A glutamate on a loop of the target, a bacterial YheU family protein, is ringed by hydrogen bonds from the light chain of an antibody Fv, whose heavy chain lies against a neighboring helix and strands. The structures described here are predicted by computer, and every outcome is calculated from their interfaces rather than measured.

Target: MSEIDARLIEVPFEQLTPEALQGVLEEYCTRGGYESEISLESRIAEIRRRLAAGQARLVFDPEEGLVNVVERRV

Starting design: VH: EVQLVESGGGLVQPGRSLRLSCTTSGFTDGLYIISWFRQAPGKGLEWVGFIGSKLLRGTAEYAAFVKGRFTISRDDSRSIAYLQMTSLKPEDTAVYYCSRRSLTRSYFDYWGQGTLVTVSS VL: DILMTQTPLSLSVTPGQPASISCKSSQSLVTSGGNTYLYWYLQKPGQSPQLLIYEVSNRASGVPERFSGSGSGTDFTLKIRRVEAEDVGVYYCMQRKDGLYTFGQGTKVEIK

This is the structural model for those sequences.
């Protein structure tokens, strides 16, 4: 856990334009095929709330070359 | 519409320098890399290097053959990426392409048309 | 770093017949996250490269279903179920691992 977290680079999501953040979240939620009882809109809204509340963070994984949303541990 | 256009190619003598530009339009964020690729006449594709997003304290990575001769930079206020080439050799003769990869995707989704660099006496 | 070897280097195919292109890497392309960043590109005569397949088997937007990719580890294959005239060009595999990209030598596909 902490070793994986050490390689991740935090993306300051507040510095993304609204369009860029929306696109990041849409891609994240649909990677690997979207199948959910919850709408894409609702999933994005939940992630936005968790990011704004500091319960999640947007990160870049240099090994995978992709951004992800991860939980922030207290 | 998203576009990338390379420019700055031409004929140059060995040992000289040349700067290529990759002008972008239609991009709405800075969470992407710009990569340069090249293709010598009649040969295959070759990766040159990329410049990372400034939001991730952008750094450049280069293929081994570059050996410090090329530098990639970007000016996001002007929507331009550059490939500064120095100590040019005849084997650097190629069509140079720029391409974009969003950090939310694993692939390069937009490519320019290419610009020809010829290094010859 | 990682060498990508394509076979064959050239194909002549009768229209409507299948084609198969092999790409082998000198090292496993599997990341610690269990992903494989292996791509197929087509460069049609006089054009820039266009993406066909990403992450081994995913077709890019607008790519016909006759194209499919498969493989794992070090061995990968692009298949064209029924070759059409518009499929002529040079096919390249490309890999990403450890932040570096390398291409195979290319496979020229022609219609006979």
């Amino acid at each position: 856990m902490s070793e994986i977290d050490a390689r991740l680079i935090e993306v300051p999501f507040e510095q993304l334009t609204p369009e860029a953040l929306q696109g990041v979240l849409e891609e994240y939620c649909t990677r690997g095929g979207y199948e959910s009882e919850i709408s894409l809109e609702s999933r994005i809204a939940e992630i936005r709330r968790r990011l704004a509340a500091g319960q999640a963070r947007l990160v870049f994984d240099p090994e995978e070359g992709l951004v992800n949303v991860v939980e922030r541990r207290v | 519409e998203v576009q990338l256009v390379e420019s700055g190619g031409g004929l140059v003598q060995p040992g000289r320098s040349l700067r290529l530009s990759c002008t972008t339009s239609g991009f709405t964020d800075g969470l992407y890399i710009i990569s340069w690729f090249r293709q010598a006449p009649g040969k295959g594709l070759e990766w040159v290097g990329f410049i990372g997003s400034k939001l991730l304290r952008g750094t450049a990575e280069y293929a081994a053959f570059v050996k410090g001769r090329f530098t990639i930079s970007r000016d996001d206020s002007r929507s331009i990426a550059y490939l500064q080439m120095t100590s040019l050799k005849p084997e650097d003769t190629a069509v140079y392409y720029c391409s974009r990869r969003s950090l939310t995707r694993s692939y390069f989704d937009y490519w320019g048309q290419g610009t020809l660099v010829t290094v010859s006496s | 770093d990682i060498l990508m070897t394509q076979t064959p280097l050239s194909l002549s195919v009768t229209p409507g017949q299948p084609a198969s292109i092999s790409c082998k890497s000198s090292q496993s392309l599997v990341t610690s996250g269990g992903n494989t960043y292996l791509y197929w590109y087509l460069q049609k005569p006089g054009q820039s490269p266009q993406l066909l397949i990403y992450e081994v088997s995913n077709r890019a937007s607008g790519v016909p279903e006759r194209f499919s990719g498969s493989g794992s580890g070090t061995d990968f294959t692009l298949k064209i179920r029924r070759v059409e005239a518009e499929d002529v060009g040079v096919y390249y595999c490309m890999q990403r691992k450890d932040g570096l990209y390398t291409f195979g030598q290319g496979t020229k596909v022609e219609i006979k």

Numbering is sequential along each chain, and residues without a heavy-chain or light-chain label belong to the target. Each variant is built on and compared with the working design, the best so far.

The first variant changes heavy-chain Leu56 to Ile, Arg101 to Leu, Leu103 to Gly and Thr104 to Ser. Both leucines touch Phe60, and the latter pairs its backbone with Val67; the arginine bonds to the Gly65 backbone, and the threonine meets Val24 and Glu27. The set is predicted to be strongly deleterious. No reliable pose emerges, perhaps because so much of CDR-H3 is trimmed at once.

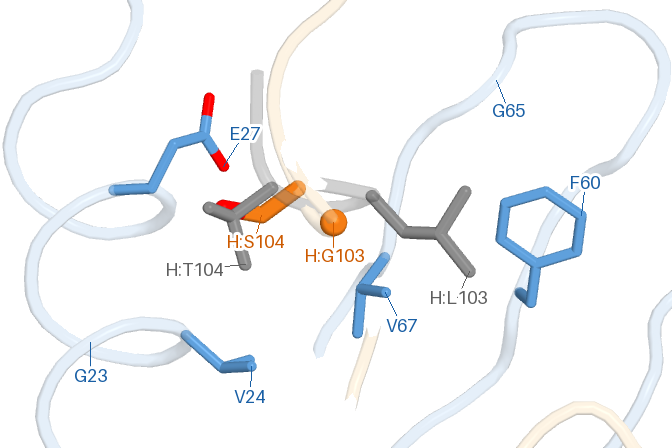
Heavy-chain Thr104 to Ser and Leu103 to Gly near Val24, Glu27, Phe60 and Val67, with old side chains gray, new ones orange and target residues blue. Dashes in these pictures mark polar contacts in a single prediction; the description keeps to bonds found in a majority of the models.

The next edits are heavy-chain Leu55 to Met, Leu56 to Val and Arg101 to Tyr, with light-chain Ser32 to His. The originals contact, respectively, Gln15 and Leu16; Phe60; Gly65; and Arg7 and Glu63. A deleterious effect is predicted. Most contacts survive, but the histidine lacks the serine's hydrogen bond to Arg7, which may contribute.

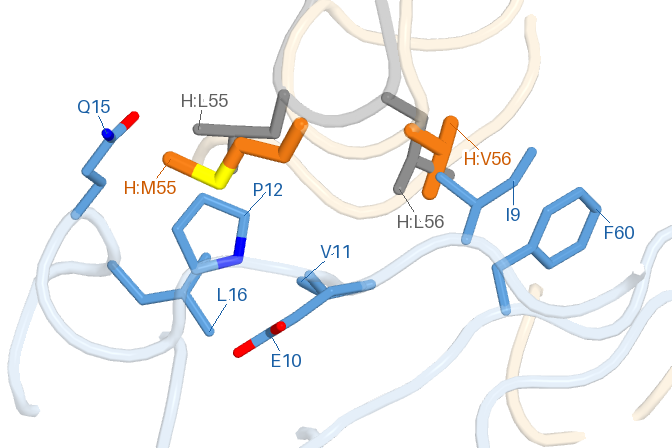
Heavy-chain Leu55 to Met and Leu56 to Val beside Gln15, Leu16 and Phe60.

Heavy-chain Gly52 to Arg, Ser53 to Ala and Thr104 to Met come with light-chain Gly99 to Asn. Only the threonine has steady contacts, with Val24 and Glu27. This variant is predicted to be beneficial and becomes the working design. The methionine keeps both partners, adds Tyr28 and Val67, and bonds through its backbone to Arg31; its long nonpolar side chain appears to suit the space between helix and strand. Heavy-chain Arg52 also reaches Phe60 and light-chain Asn99 bonds to the Pro62 backbone, so credit cannot be apportioned.

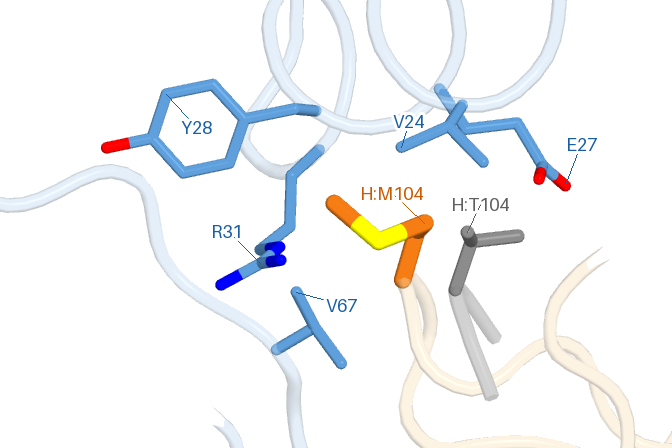
Heavy-chain Thr104 to Met among Val24, Glu27, Tyr28, Arg31 and Val67.

Heavy-chain Leu31 rests on Val11 and Val24, heavy-chain Leu55 on Gln15 and Leu16, and heavy-chain Ser106 grazes Leu66, while light-chain Tyr37 hydrogen-bonds to Glu64. Changing heavy-chain Leu31 to Ile, Leu55 to Ser and Ser106 to Gly, with light-chain Tyr37 to Phe, is predicted to be highly deleterious. The isoleucine moves to Leu16, the new serine only brushes Val11, and the phenylalanine, lacking a hydroxyl, leaves Glu64 for Leu66. Lost packing and the missing hydrogen bond are both plausible causes.

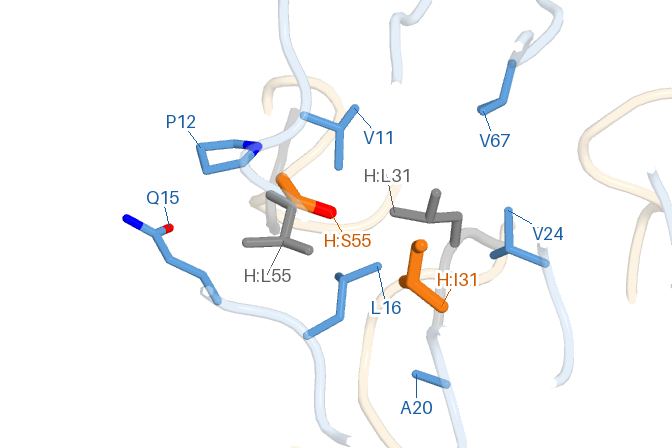
Heavy-chain Leu31 to Ile and Leu55 to Ser near Val11, Gln15, Leu16 and Val24.

Another variant combines heavy-chain Gly30 to Gln, Ser102 to Ala and Leu103 to Phe with light-chain Arg96 to Pro. The glycine skims Ala20, the serine bonds to Glu27, the leucine engages Phe60 and Val67, and the arginine bonds to the backbone of Pro62 and Glu63. The prediction is strongly deleterious, and the binder shifts. The glutamine gains bonds to Gln15 and Thr17, but the alanine and proline have no steady partners. The phenylalanine sits on Gly23 and Val24, giving up a backbone pairing with Val67 that probably helps position CDR-H3.

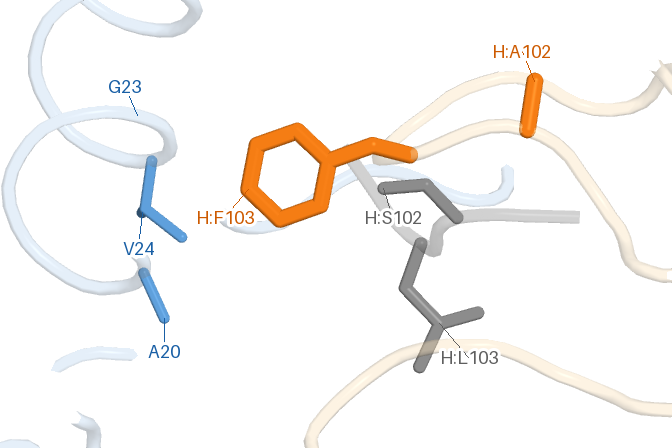
Heavy-chain Leu103 to Phe and Ser102 to Ala near Ala20, Gly23 and Val24, with the old binder laid onto the new pose.

Heavy-chain Asp29 to Phe, Gly58 to Asp and Ser102 to His accompany light-chain Arg96 to Ser. The original aspartate grazes Thr17 and Ala20, the glycine has no steady partner, the serine bonds to Glu27, and the arginine to Pro62 and Glu63. Together they are predicted to be severely deleterious. Without a dependable pose, the cause cannot be traced.

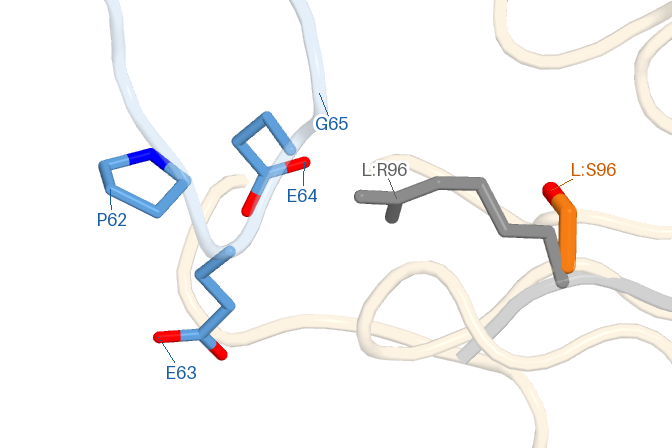
Light-chain Arg96 to Ser beside Pro62, Glu63 and Glu64, with the variant laid onto the earlier design's pose.

Heavy-chain Leu55 to Tyr and Leu56 to Ile alter contacts with Gln15, Leu16 and Phe60. They come with light-chain Gly33 to Glu, where the backbone bonds to Glu64, and light-chain Tyr54 to Trp, a framework position without steady contact. The variant is predicted to be strongly deleterious. The new tyrosine moves to Val11, the isoleucine keeps Phe60 and the tryptophan reaches Gly32. The glutamate lies against Glu64, where like charges may repel, and light-chain Thr31 loses its hold on that residue.

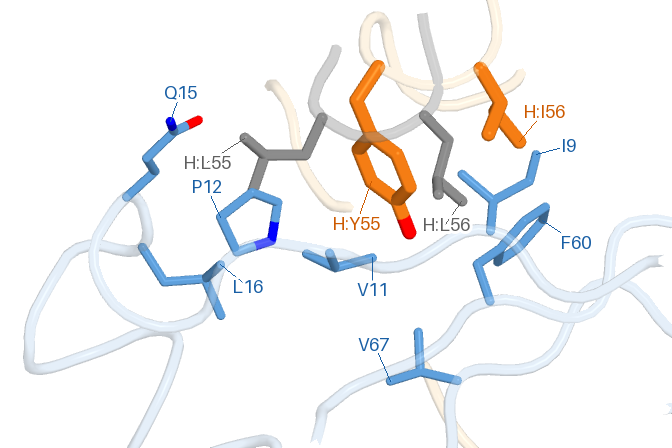
Heavy-chain Leu55 to Tyr and Leu56 to Ile near Val11, Gln15, Leu16 and Phe60.

Next come heavy-chain Asp29 to Ser, Leu55 to Phe and Arg101 to Asp, with light-chain Gly33 to Asn. These positions touch, in order, Thr17 and Ala20 (faintly); Gln15 and Leu16; Gly65; and Glu64. A large deleterious effect is predicted. The pose moves, and none of the new residues holds a steady contact. Aspartate cannot donate the arginine's hydrogen bond, and an aromatic ring may fit poorly beside Leu16.

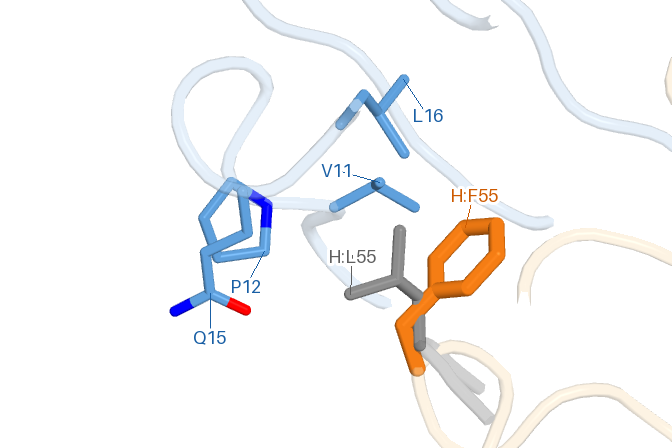
Heavy-chain Leu55 to Phe near Val11, Pro12, Gln15 and Leu16.

Heavy-chain Leu56 to Ala, Met104 to Thr and Ser106 to Thr are joined by light-chain Thr31 to Ser. The leucine touches Phe60, the methionine spans Val24 to Val67, the serine grazes Leu66, and the threonine bonds to and leans on Glu64. This combination is predicted to be highly deleterious. Phe60 and Leu66 remain in contact, and the new serine retains only the bond to Glu64. Heavy-chain Thr104 bonds to Glu27 but gives up Tyr28, Arg31 and Val67, again suggesting that the methionine's reach matters.

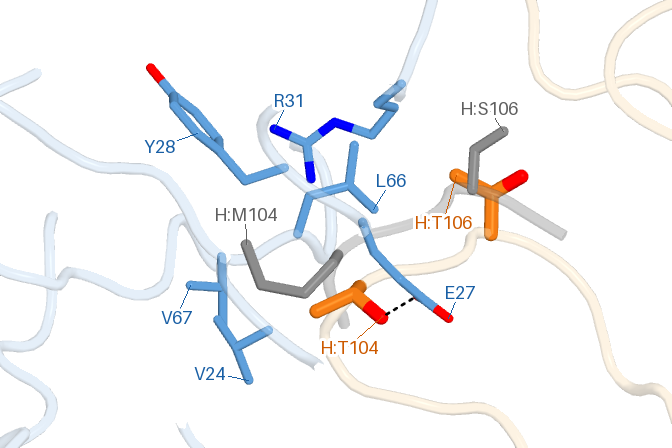
Heavy-chain Met104 to Thr and Ser106 to Thr near Val24, Tyr28, Leu66 and Val67.

Heavy-chain Asp29 to Phe, Arg57 to Asn and Ser102 to Phe are combined with light-chain Gly33 to Arg. Beforehand, the aspartate skims Thr17 and Ala20, the arginine lacks steady contact, the serine bonds to Glu27 and the glycine to Glu64. The result is predicted to be beneficial, and all four edits enter the working design. Light-chain Arg33 forms a salt bridge with Asp61 and lies along Glu64; positive charge plausibly suits this acidic stretch despite nearby Arg7. Heavy-chain Phe102 packs against Glu27, while the other two have no steady partner. Nearby, heavy-chain Leu31 moves onto Ala20 and Gly23, and heavy-chain Arg52 leaves Phe60.

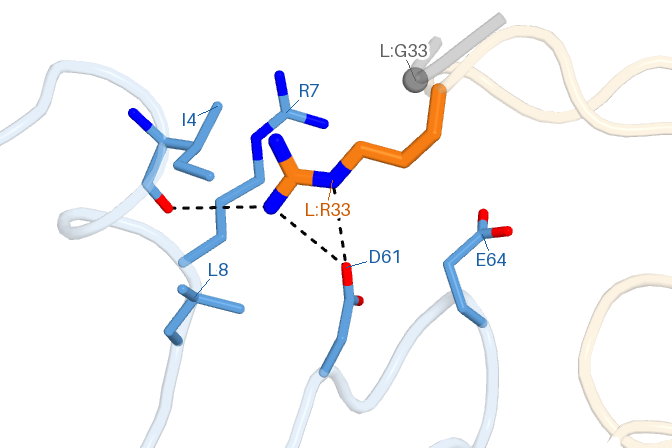
Light-chain Gly33 to Arg near Arg7, Asp61 and Glu64.

The following variant carries heavy-chain Thr28 to Ile, Leu56 to Ala and Leu103 to Val, plus light-chain Asn99 to Arg. The originals meet Ala20; Phe60 and Val67; Val67; and, faintly, Pro62. It is predicted to be neutral and is not adopted. The valine preserves both packing and backbone pairing with Val67, which the alanine no longer reaches. The isoleucine adds Glu19 and the arginine bonds to the Pro62 backbone, so small gains and losses may cancel.

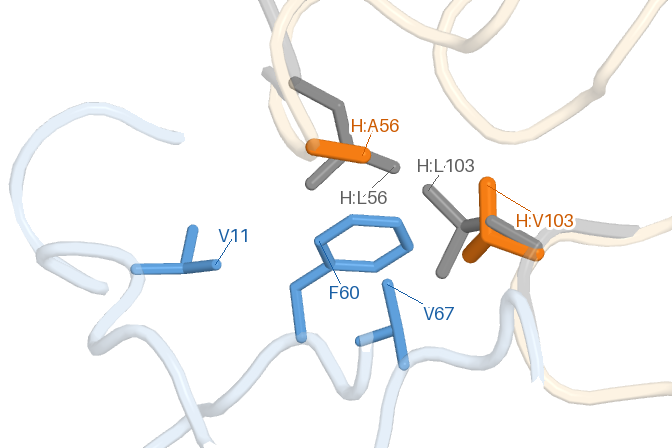
Heavy-chain Leu103 to Val and Leu56 to Ala beside Val11, Phe60 and Val67.

Heavy-chain Leu31 to Gly, Leu55 to Ile and Leu56 to Tyr replace side chains lying on Ala20 and Gly23, Val11 and Leu16, and Phe60 and Val67, while light-chain Thr31 to Phe replaces a hydrogen-bond partner of Glu64. The predicted effect is severely deleterious, with no trustworthy pose. Either new ring could crowd the interface.

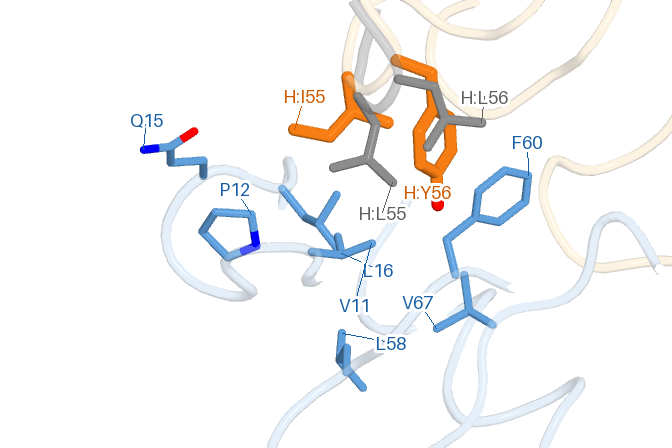
Heavy-chain Leu55 to Ile and Leu56 to Tyr near Val11, Leu16, Phe60 and Val67.

Heavy-chain Leu56 to Glu and Arg105 to Lys are paired with light-chain Arg33 to Glu and Asn99 to Tyr. The leucine covers Phe60 and Val67, the arginines form salt bridges with Glu27 and Asp61 respectively, and the asparagine grazes Pro62. This set is predicted to be strongly deleterious. The complex cannot be modelled with confidence, possibly because one new carboxylate faces a nonpolar patch and the other an acidic one.

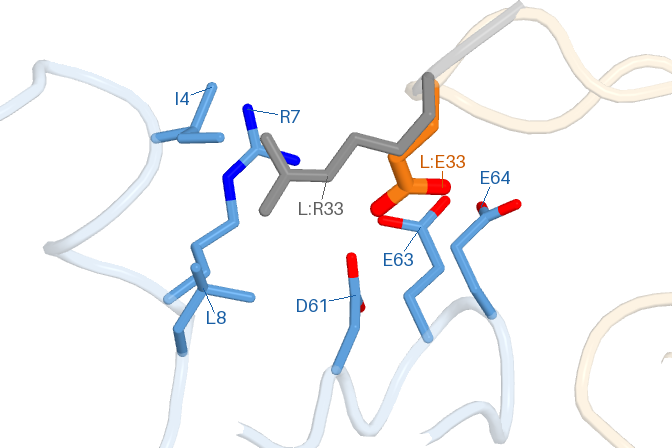
Light-chain Arg33 to Glu near Arg7, Asp61 and Glu64, with the variant laid onto the earlier design's pose.

A further variant takes heavy-chain Leu31 to Phe, Leu56 to Trp and Arg105 to Glu, and light-chain Asn35 to Tyr. Their original partners are Ala20 and Gly23; Phe60 and Val67; Glu27; and Glu64. The edits are predicted to be highly deleterious and yield no credible pose. Three added rings and a reversed charge opposite Glu27 are all possible reasons.

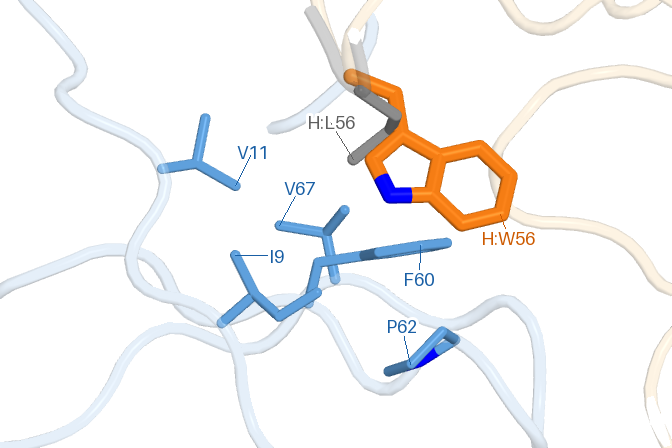
Heavy-chain Leu56 to Trp near Val11, Phe60 and Val67.

Heavy-chain Leu31 to Gly and Leu55 to Ile return, at the contacts with Ala20, Gly23, Val11 and Leu16. They now accompany heavy-chain Arg105 to His, at the Glu27 salt bridge, and light-chain Arg96 to Leu, at a bond to the Glu64 backbone. The predicted outcome is neutral, and the working design stands. The glycine and new leucine make only glancing contact, but the isoleucine adds Gln15 and the histidine hydrogen-bonds to Glu27. The earlier loss with the two repeated edits therefore more likely came from heavy-chain Tyr56 or light-chain Phe31.

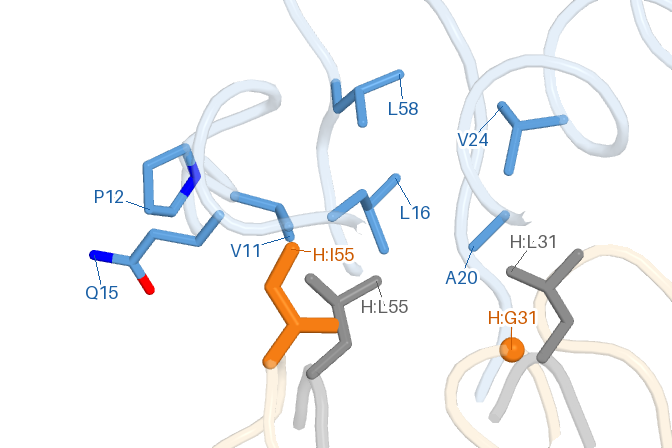
Heavy-chain Leu55 to Ile and Leu31 to Gly near Val11, Gln15, Leu16 and Ala20.

Heavy-chain Arg101 to Tyr, Leu103 to Ser and Arg105 to Tyr, with light-chain Tyr37 to Leu, alter the partners of Gly65, Val67, Glu27 and Glu64 respectively. They are predicted to be severely deleterious. No reliable pose is found, perhaps because nonpolar packing, a salt bridge and a bond to Glu64 are removed together.

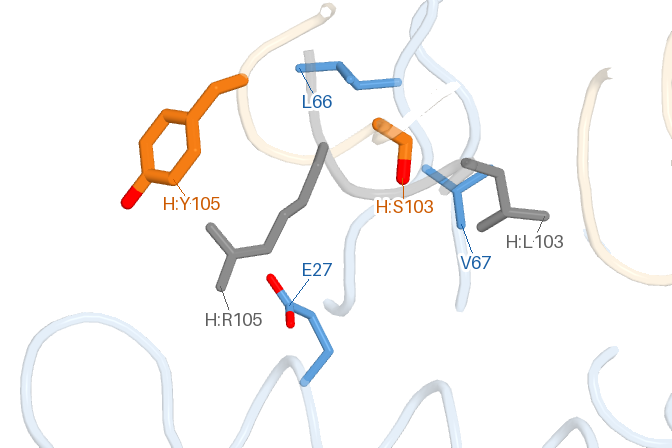
Heavy-chain Leu103 to Ser and Arg105 to Tyr near Glu27, Leu66 and Val67, with the variant laid onto the earlier design's pose.

The best design overall carries heavy-chain Phe29, Arg52, Ala53, Asn57, Phe102 and Met104, with light-chain Arg33 and Asn99. Its interface is confidently modelled and predicted to be far better than the starting one.

Final design: VH: EVQLVESGGGLVQPGRSLRLSCTTSGFTFGLYIISWFRQAPGKGLEWVGFIRAKLLNGTAEYAAFVKGRFTISRDDSRSIAYLQMTSLKPEDTAVYYCSRRFLMRSYFDYWGQGTLVTVSS VL: DILMTQTPLSLSVTPGQPASISCKSSQSLVTSRGNTYLYWYLQKPGQSPQLLIYEVSNRASGVPERFSGSGSGTDFTLKIRRVEAEDVGVYYCMQRKDNLYTFGQGTKVEIK

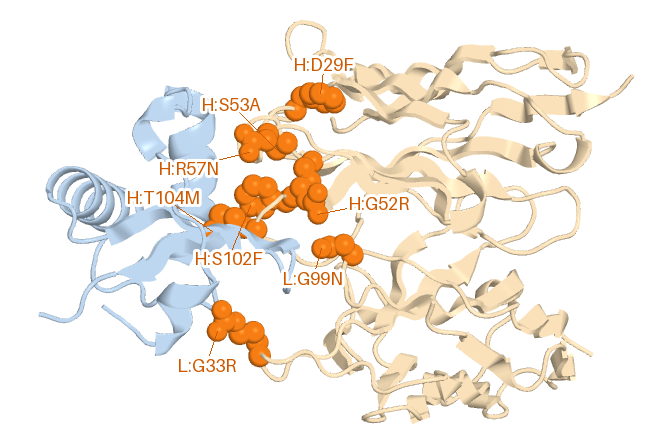
The final complex, with the target pale blue, the binder pale orange and side chains that differ from the start as orange spheres.

Because edits always came in groups, the preferences at single positions are inferences. Around Asp61 to Glu64, the predictions favor hydrogen-bonding side chains at light-chain Thr31, Ser32, Asn35 and Tyr37, and positive charge at light-chain Arg33. In CDR-H3 they favor heavy-chain Arg101 bonding to Gly65, and a branched nonpolar residue at heavy-chain 103 that keeps the backbone pairing with Val67. Heavy-chain Met104 supplies the length to reach Tyr28 and Val67, while Glu27 is met by heavy-chain Phe102 and by arginine or histidine at heavy-chain 105.

The nonpolar surface formed by Val11, Leu16 and Phe60 appears to prefer modest aliphatic side chains at heavy-chain 55 and 56, whereas heavy-chain 31 and light-chain 96 seem more forgiving. The predictions argue against aromatic rings at heavy-chain 55 and 56, shortening heavy-chain Met104, removing hydrogen-bond partners of the Glu64 side chain, and placing acidic residues opposite Glu27 or the acidic loop.